The target was a 4'-phosphopantetheinyl transferase family protein from Priestia megaterium.

Target sequence: MIDIFAVKIPEHIEVKTYQKLLELLPLTKRNRINRFMNPKDSYRSLVADLLIRFVISRELGIKNRDIIYTYNKYGKPFLKDHTDFHFNISHSGEWVVCAHGSAPVGIDIEKIRVIDLNLFSSFLSHEELKELNQISPELQLEFFFDIWTLKESFTKSLGLGLSLPLKQYSIKRINYKNISMKRNGRIQPCFFKQYNFLKNYKLSVCSKCKEFTNNVIVKDFKDIIEGVKVVSFQI

Starting minibinder sequence: MSEEDREEQDENLRELVELAVKVAKKIPKIKKSPDDPNAKKILKILTNNYDFLADALARRFPDEKIKKAVKEYLEENQ

The predicted pose of the binder on its target:
């Protein structure tokens, strides 16, 4: 079963509260967050790290201080002592999402924004580009972000991080949960689901596990913090 | 990873860097033309394009590879 948590990034965090929240993270994560020039980037990274730790603590019943990441050669974090627990995170706009389950998983969320689709045609297969050109102009942007988030979720589910030639992969989408991907005429061994999470966002998930939650679990930032702290103080 | 996969990664990196730099170079030019009635709309689209390209680069490549590719592009296209 693949489950999904979402949290809205707060617009403001008081400085003293922010510093206390950083103390819930490993030193390496604190140092990375402190290097951001833009406070919004710092908030996004802080909230993402706290959401991951909330999910791990909740689902595995381990203390926050005992959560120790190992990284594969592509930079994807995993839990060395819990190799059957997989997770992935994504953020866009005001939201952070985390997918987790018993199989490798990728998740991608994108706030729909006006972009020049001609610049990004190299991310689409010939079949996808042909389909895009047959859709009315006012729907093309949503179609692009559907395909983009599906392909990104697939890439992230592999944990390889780099350099999939996305033009060679074709998404075929019958509906939000009947989605396949082909490369060189071969259906890839993965399953997809899309969520109508928010009107101006696209949210896609990919895994070798075919069982996906019906609903995204939305948490308040306060509940994330309390969850991380409660497990941290259970002695 | 094969040598063919590495060459394809390098080509993808160069293509994304070229697009990102070209978009980035247009932003100051539009800001210098505030009288253009479409300047605000054009600037918003260029900013969205750049943000999307920068994010795609960051997800796919280490920062040091991106910085190196940007430097090489600027040296070759000055």
């Amino acid at each position: 079963m693949i489950d999904i948590f979402a949290v809205k990034i707060p617009e403001h965090i008081e400085v003293k509260t922010y510093q206390k929240l950083l103390e819930l993270l490993p030193l390496t994560k604190r140092n990375r967050i402190n290097r951001f020039m833009n406070p919004k980037d710092s908030y996004r990274s802080l909230v993402a790290d706290l959401l991951i730790r909330f999910v791990i603590s909740r689902e595995l019943g381990i203390k926050n201080r005992d959560i120790i990441y190992t990284y594969n050669k592509y930079g994807k974090p995993f839990l060395k002592d819990h190799t059957d627990f997989h997770f992935n995170i994504s953020h866009s706009g005001e939201w952070v999402v985390c997918a987790h389950g018993s199989a490798p998983v990728g998740i991608d969320i994108e706030k729909i924004r006006v972009i020049d689709l001609n610049l990004f045609s190299s991310f689409l297969s010939h079949e996808e580009l042909k389909e895009l050109n047959q859709i009315s102009p006012e729907l093309q942007l949503e179609f692009f972000f559907d395909i983009w988030t599906l392909k990104e979720s697939f890439t992230k589910s592999l944990g390889l991080g780099l350099s999939l030639p996305l033009k060679q992969y074709s998404i075929k989408r019958i509906n939000y949960k009947n989605i396949s991907m082909k490369r060189n005429g071969r259906i890839q061994p993965c399953f997809f689901k899309q969520y109508n999470f928010l009107k101006n966002y696209k949210l896609s998930v990919c895994s070798k596990c075919k069982e996906f939650t019906n609903n995204v679990i939305v948490k308040d930032f306060k509940d994330i913090i309390e969850g991380v702290k409660v497990v941290s103080f259970q002695i | 990873m094969s040598e063919e996969d590495r060459e394809e990664q390098d080509e993808n990196l160069r293509e994304l860097v070229e697009l990102a730099v070209k978009v980035a170079k247009k932003i100051p030019k539009i800001k210098k033309s505030p009288d253009d009635p479409n300047a605000k709309k054009i600037l918003k689209i260029l900013t969205n394009n750049y943000d999307f390209l920068a994010d795609a680069l960051a997800r796919r490549f280490p920062d040091e590879k991106i910085k190196k590719a940007v430097k090489e592009y600027l040296e070759e296209n000055q």

All structures and effects on binding described here were predicted by computer rather than measured.

## R60 in helix 2

Replacing R with M at binder position 60 gave a variant with poorer predicted recognition of the target. R60 had rested against the target's W148 and formed a salt bridge with E152. M60 made neither contact and lay against target F123 instead, while binder F52 picked up target R113. These gains probably could not make up for the lost charge pair. The parent sequence, the best design so far, was kept.

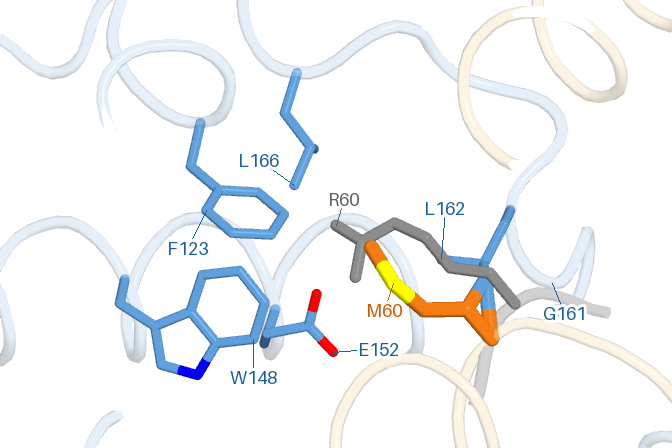
R (gray) to M (orange) at position 60, with target residues including F123, W148 and E152 in blue. Here and below, any dashes link polar atoms that lie close in one sampled model; some don't hold up in repeat predictions, and the text doesn't count them.

## N49 in helix 2

For N to T at position 49, the predicted binding outlook was positive. Both residues hydrogen-bonded to the backbone of target D116, but N49 leaned on L119 and T49 on F120. Threonine carries a hydroxyl and a methyl group, which may suit a spot where polar backbone adjoins an aromatic ring. Elsewhere, binder E15 gained a hydrogen bond to target S122, and binder I45 and F52 reached D116 and I115, respectively. This variant became the parent sequence.

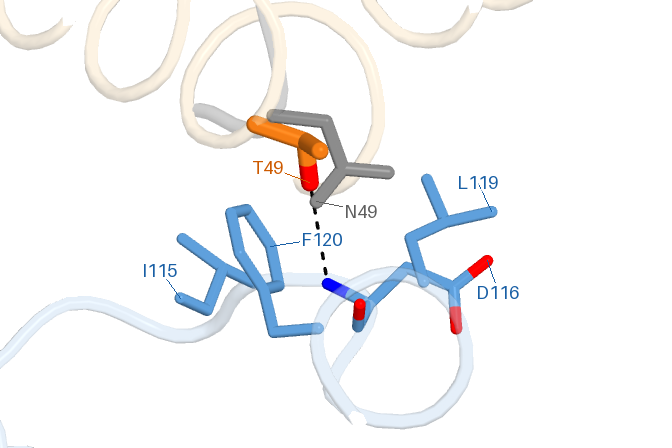
N to T at position 49, with target D116, L119 and F120.

## Q9 in helix 1

With Q changed to N at position 9, the binder was predicted to engage the target about as strongly as the parent sequence did. Q9 had lain against target L162, whereas the shorter N9 hydrogen-bonded to the backbone of S163. Either amide seemed able to find a partner on this target loop, and Q9 was retained.

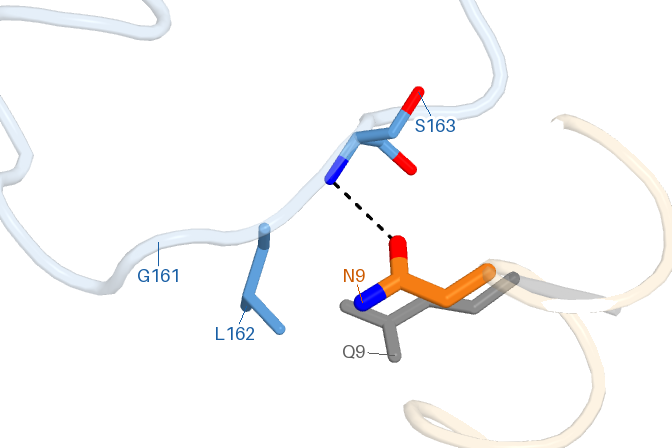
Q to N at position 9, with target G161, L162 and S163.

## F52 in helix 2

In the variant with F to L at position 52, predicted recognition was better. F52 had sat among target I115, F120, F144, F145 and W148. L52 gave up I115 but kept the aromatic partners, and binder Q9 and K44 gained contacts with target S163 and V114, respectively. An aliphatic side chain may fit this aromatic pocket more easily than a rigid ring does. The new parent sequence carried both T49 and L52.

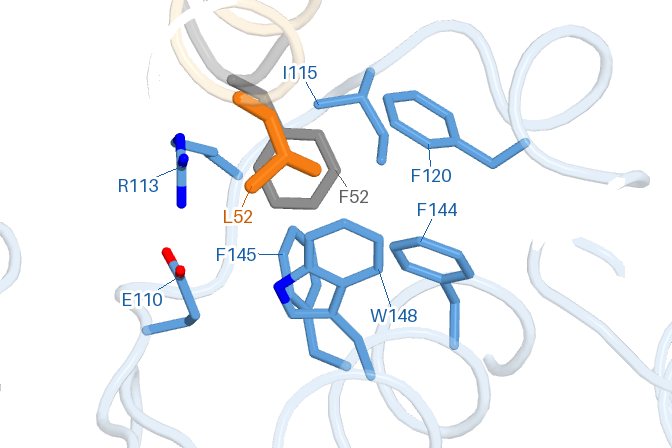
F to L at position 52, with target I115, F120, F144, F145 and W148.

## N12 in helix 1

The modelled binding outlook for N to S at position 12 was neutral. N12 had both touched target S163 and hydrogen-bonded to it. The smaller S12 kept only the hydrogen bond, which may have been the part that mattered. Binder E8 also lost touch with target P165. The replacement was not adopted.

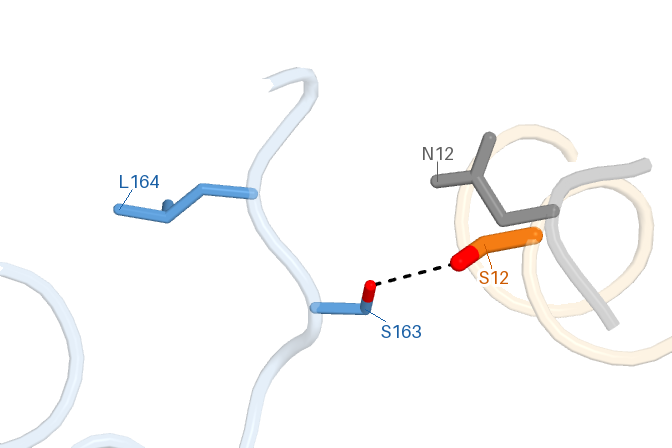
N to S at position 12, with target S163 and L164.

## D55 in helix 2

A replacement of D with K at position 55 was expected to leave the binder holding the target about as firmly as before. D55 had no stable partner in the parent sequence. K55 formed a salt bridge with target E110 and a hydrogen bond to the backbone of H91, but it also came near the positive R113, and binder E8 lost target P165. Attraction and repulsion may have cancelled out. D55 stayed.

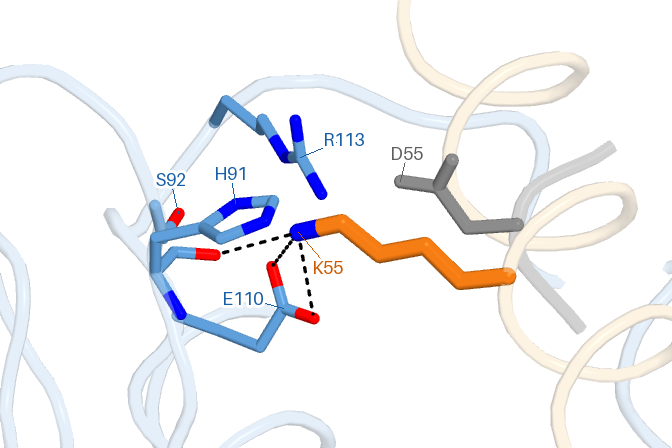
D to K at position 55, with target H91, E110 and R113.

## N48 in helix 2

When N became T at position 48, predicted recognition was far poorer. Yet T48, like N48, lay against target R113 and hydrogen-bonded to the backbone of V114. The only contact lost was between binder K44 and V114, so the contacts did not explain a drop this large. N48 was kept.

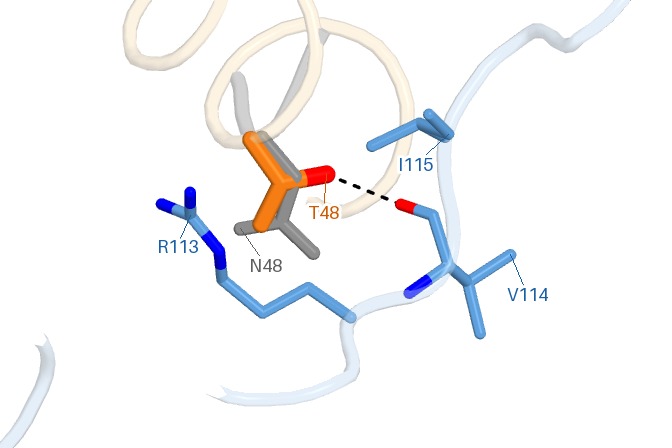
N to T at position 48, with target R113, V114 and I115.

## L52 and side-chain branching

For L to I at position 52, the computed effect on binding was neutral. I52 exchanged target F144 for I115 while keeping F120, F145 and W148. Binder L19 gained target F123, and binder T49 and L53 both reached L119. The pocket apparently accepted either branching pattern, and the added contacts brought no clear benefit. L52 remained.

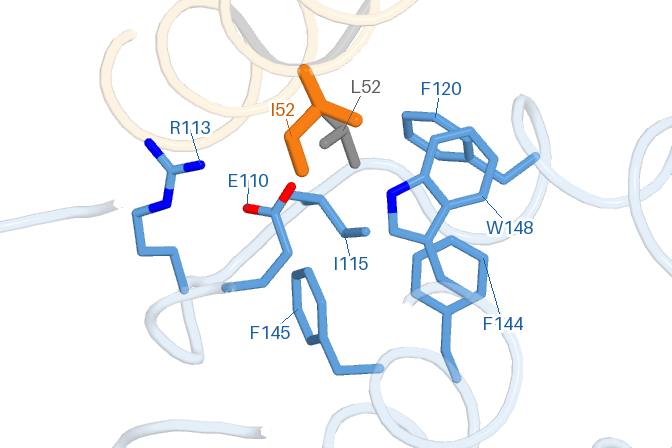
L to I at position 52, with target I115, F120, F144, F145 and W148.

## I45 in helix 2

The variant with I to M at position 45 was predicted to bind about as strongly as the parent sequence. Both hydrophobic side chains covered target V114, I115 and D116, suggesting that exact shape mattered little along this loop. Binder K44 lost its contact with V114 at no evident cost. The parent sequence was unchanged.

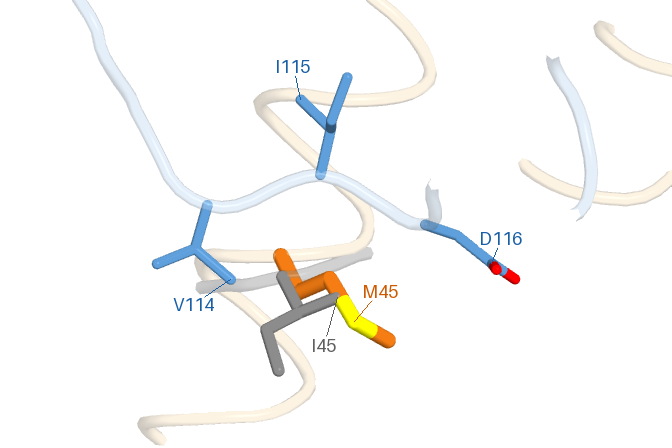
I to M at position 45, with target V114, I115 and D116.

## F61 in the loop

With F replaced by K at position 61, modelled recognition was poorer. F61 had rested on target S163, whereas K61 only grazed G161. Binder N12 lost its hydrogen bond to S163, although binder E8 gained one to target Q168, and binder L13 and R60 reached S163 and L162, respectively. The ring may have steadied this part of the interface in a way that a flexible, charged chain could not. F61 was retained.

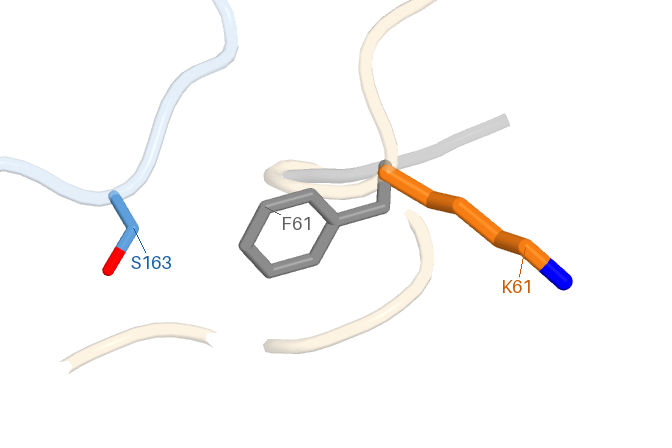
F to K at position 61, with target S163.

## T49 in helix 2

The predicted binding outlook for T to Y at position 49 was strongly negative. T49 had bonded to the backbone of target D116 and nestled against F120. The variant could not be placed reliably on the target, so its contacts were unknown. Tyrosine was plausibly too bulky for a site that had held the small N and T. The parent sequence kept T49.

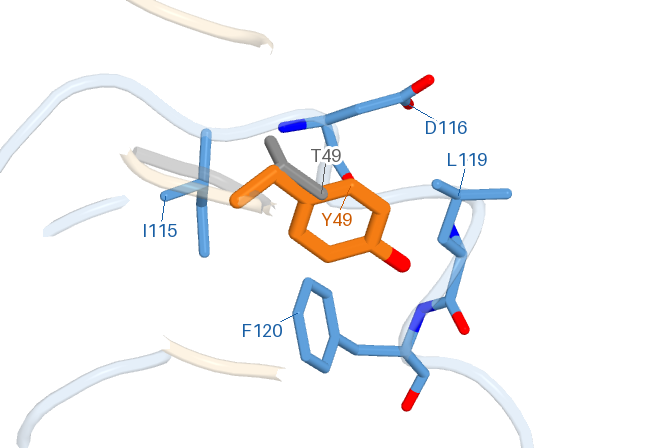
T to Y at position 49, with the variant laid onto the parent's pose beside target D116, L119 and F120.

## L52 and side-chain flexibility

Changing L to M at position 52 left the predicted grip on the target about as strong as that of the parent sequence. M52 kept all of leucine's aromatic partners and added target I115. The similar results for L, I and M suggested that aliphatic character counted for more than precise shape. L52 was carried forward.

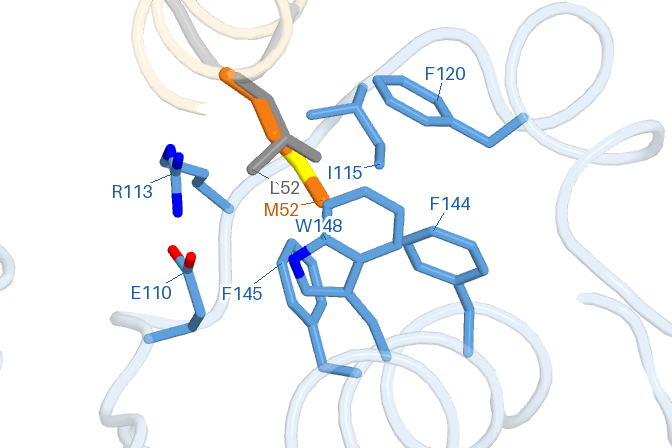
L to M at position 52, with target I115, F120, F144, F145 and W148.

## E8 in helix 1

In the variant with E to V at position 8, predicted recognition was intact. E8 had lain against target P165, while the shorter V8 found no lasting partner. That contact therefore appeared to contribute little. The replacement was set aside.

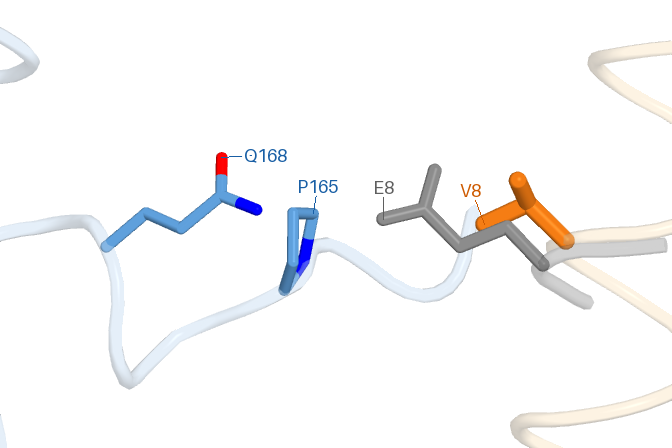
E to V at position 8, with target P165 and Q168.

## E15 in helix 1

For E to D at position 15, the expected effect on binding was neutral. E15 had hydrogen-bonded to target S122, but D15, with the same charge on a shorter chain, made no consistent contact. The bond seemed dispensable, perhaps because water could satisfy both groups. E15 stayed in the parent sequence.

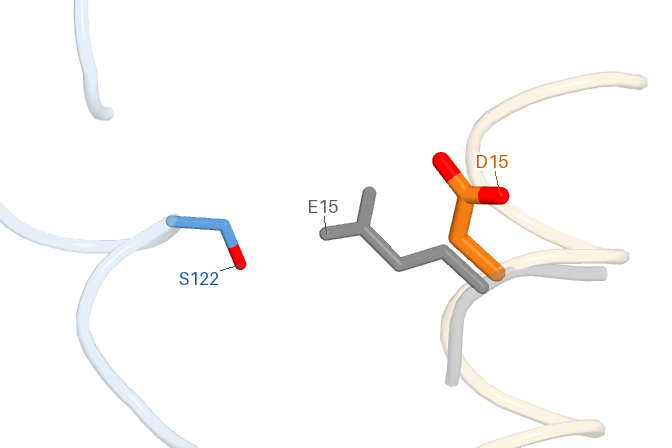
E to D at position 15, with target S122.

## R60 and side-chain size

The variant with R to G at position 60 was predicted to engage the target far less strongly than the parent sequence did. R60 had paired with target E152 and touched S163, whereas G60 held on to nothing. The binder shifted on the target: its Q9 lost L162, and both Q9 and N12 lost their hydrogen bonds to S163. As with methionine, the missing salt bridge was a likely cause, and glycine may also have loosened the helix. R60 was kept.

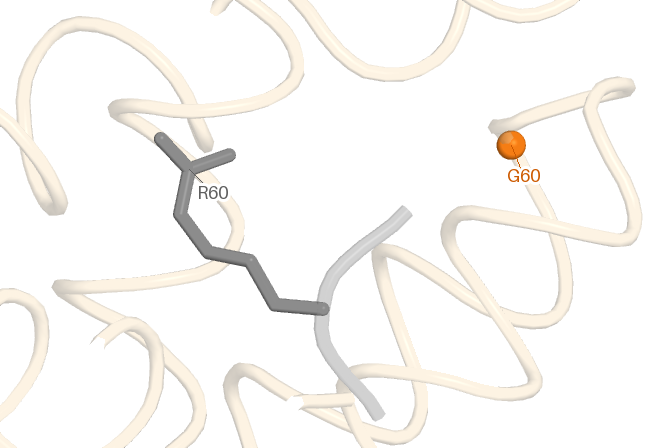
R to G at position 60, with the parent binder laid onto the new pose and no target residue near enough to draw.

## What the predictions favored

The best design carried two replacements, N to T at position 49 and F to L at position 52. Its interface was modelled with confidence, and its predicted binding was far better than that of the starting design.

Final sequence: MSEEDREEQDENLRELVELAVKVAKKIPKIKKSPDDPNAKKILKILTNTYDLLADALARRFPDEKIKKAVKEYLEENQ

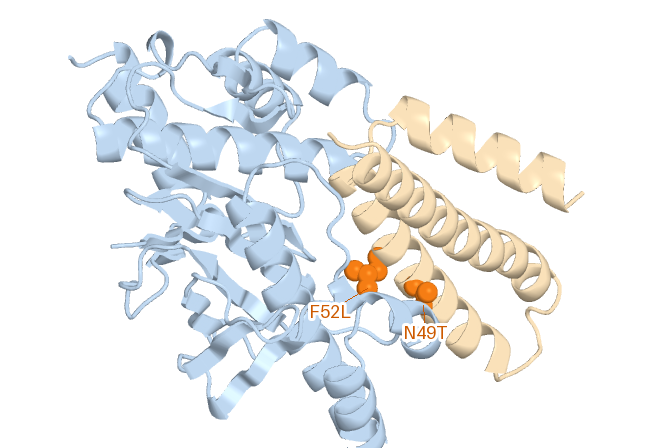
The final complex, with the target in pale blue, the binder in pale orange and the side chains that differ from the start as orange spheres.

Against this target, the predictions favored an interface centered on the binder's helix 2. Position 52 did best with an aliphatic residue (L, I or M) in the pocket lined by target F120, F144, F145 and W148. Position 49 favored the small, polar T between the D116 backbone and F120, and position 48 favored N beside R113 and V114. Position 60 favored a long, positive R paired with target E152, with binder F61 next to it on target S163. Binder R59 added salt bridges to target D108 and E152, but was never varied.

Positions 8, 9, 12, 15, 45 and 55 tolerated the replacements tried, without gaining from them. The predictions argued against a bulky ring at position 49, T at 48, a return to F at 52, K at 61 and loss of the positive side chain at 60.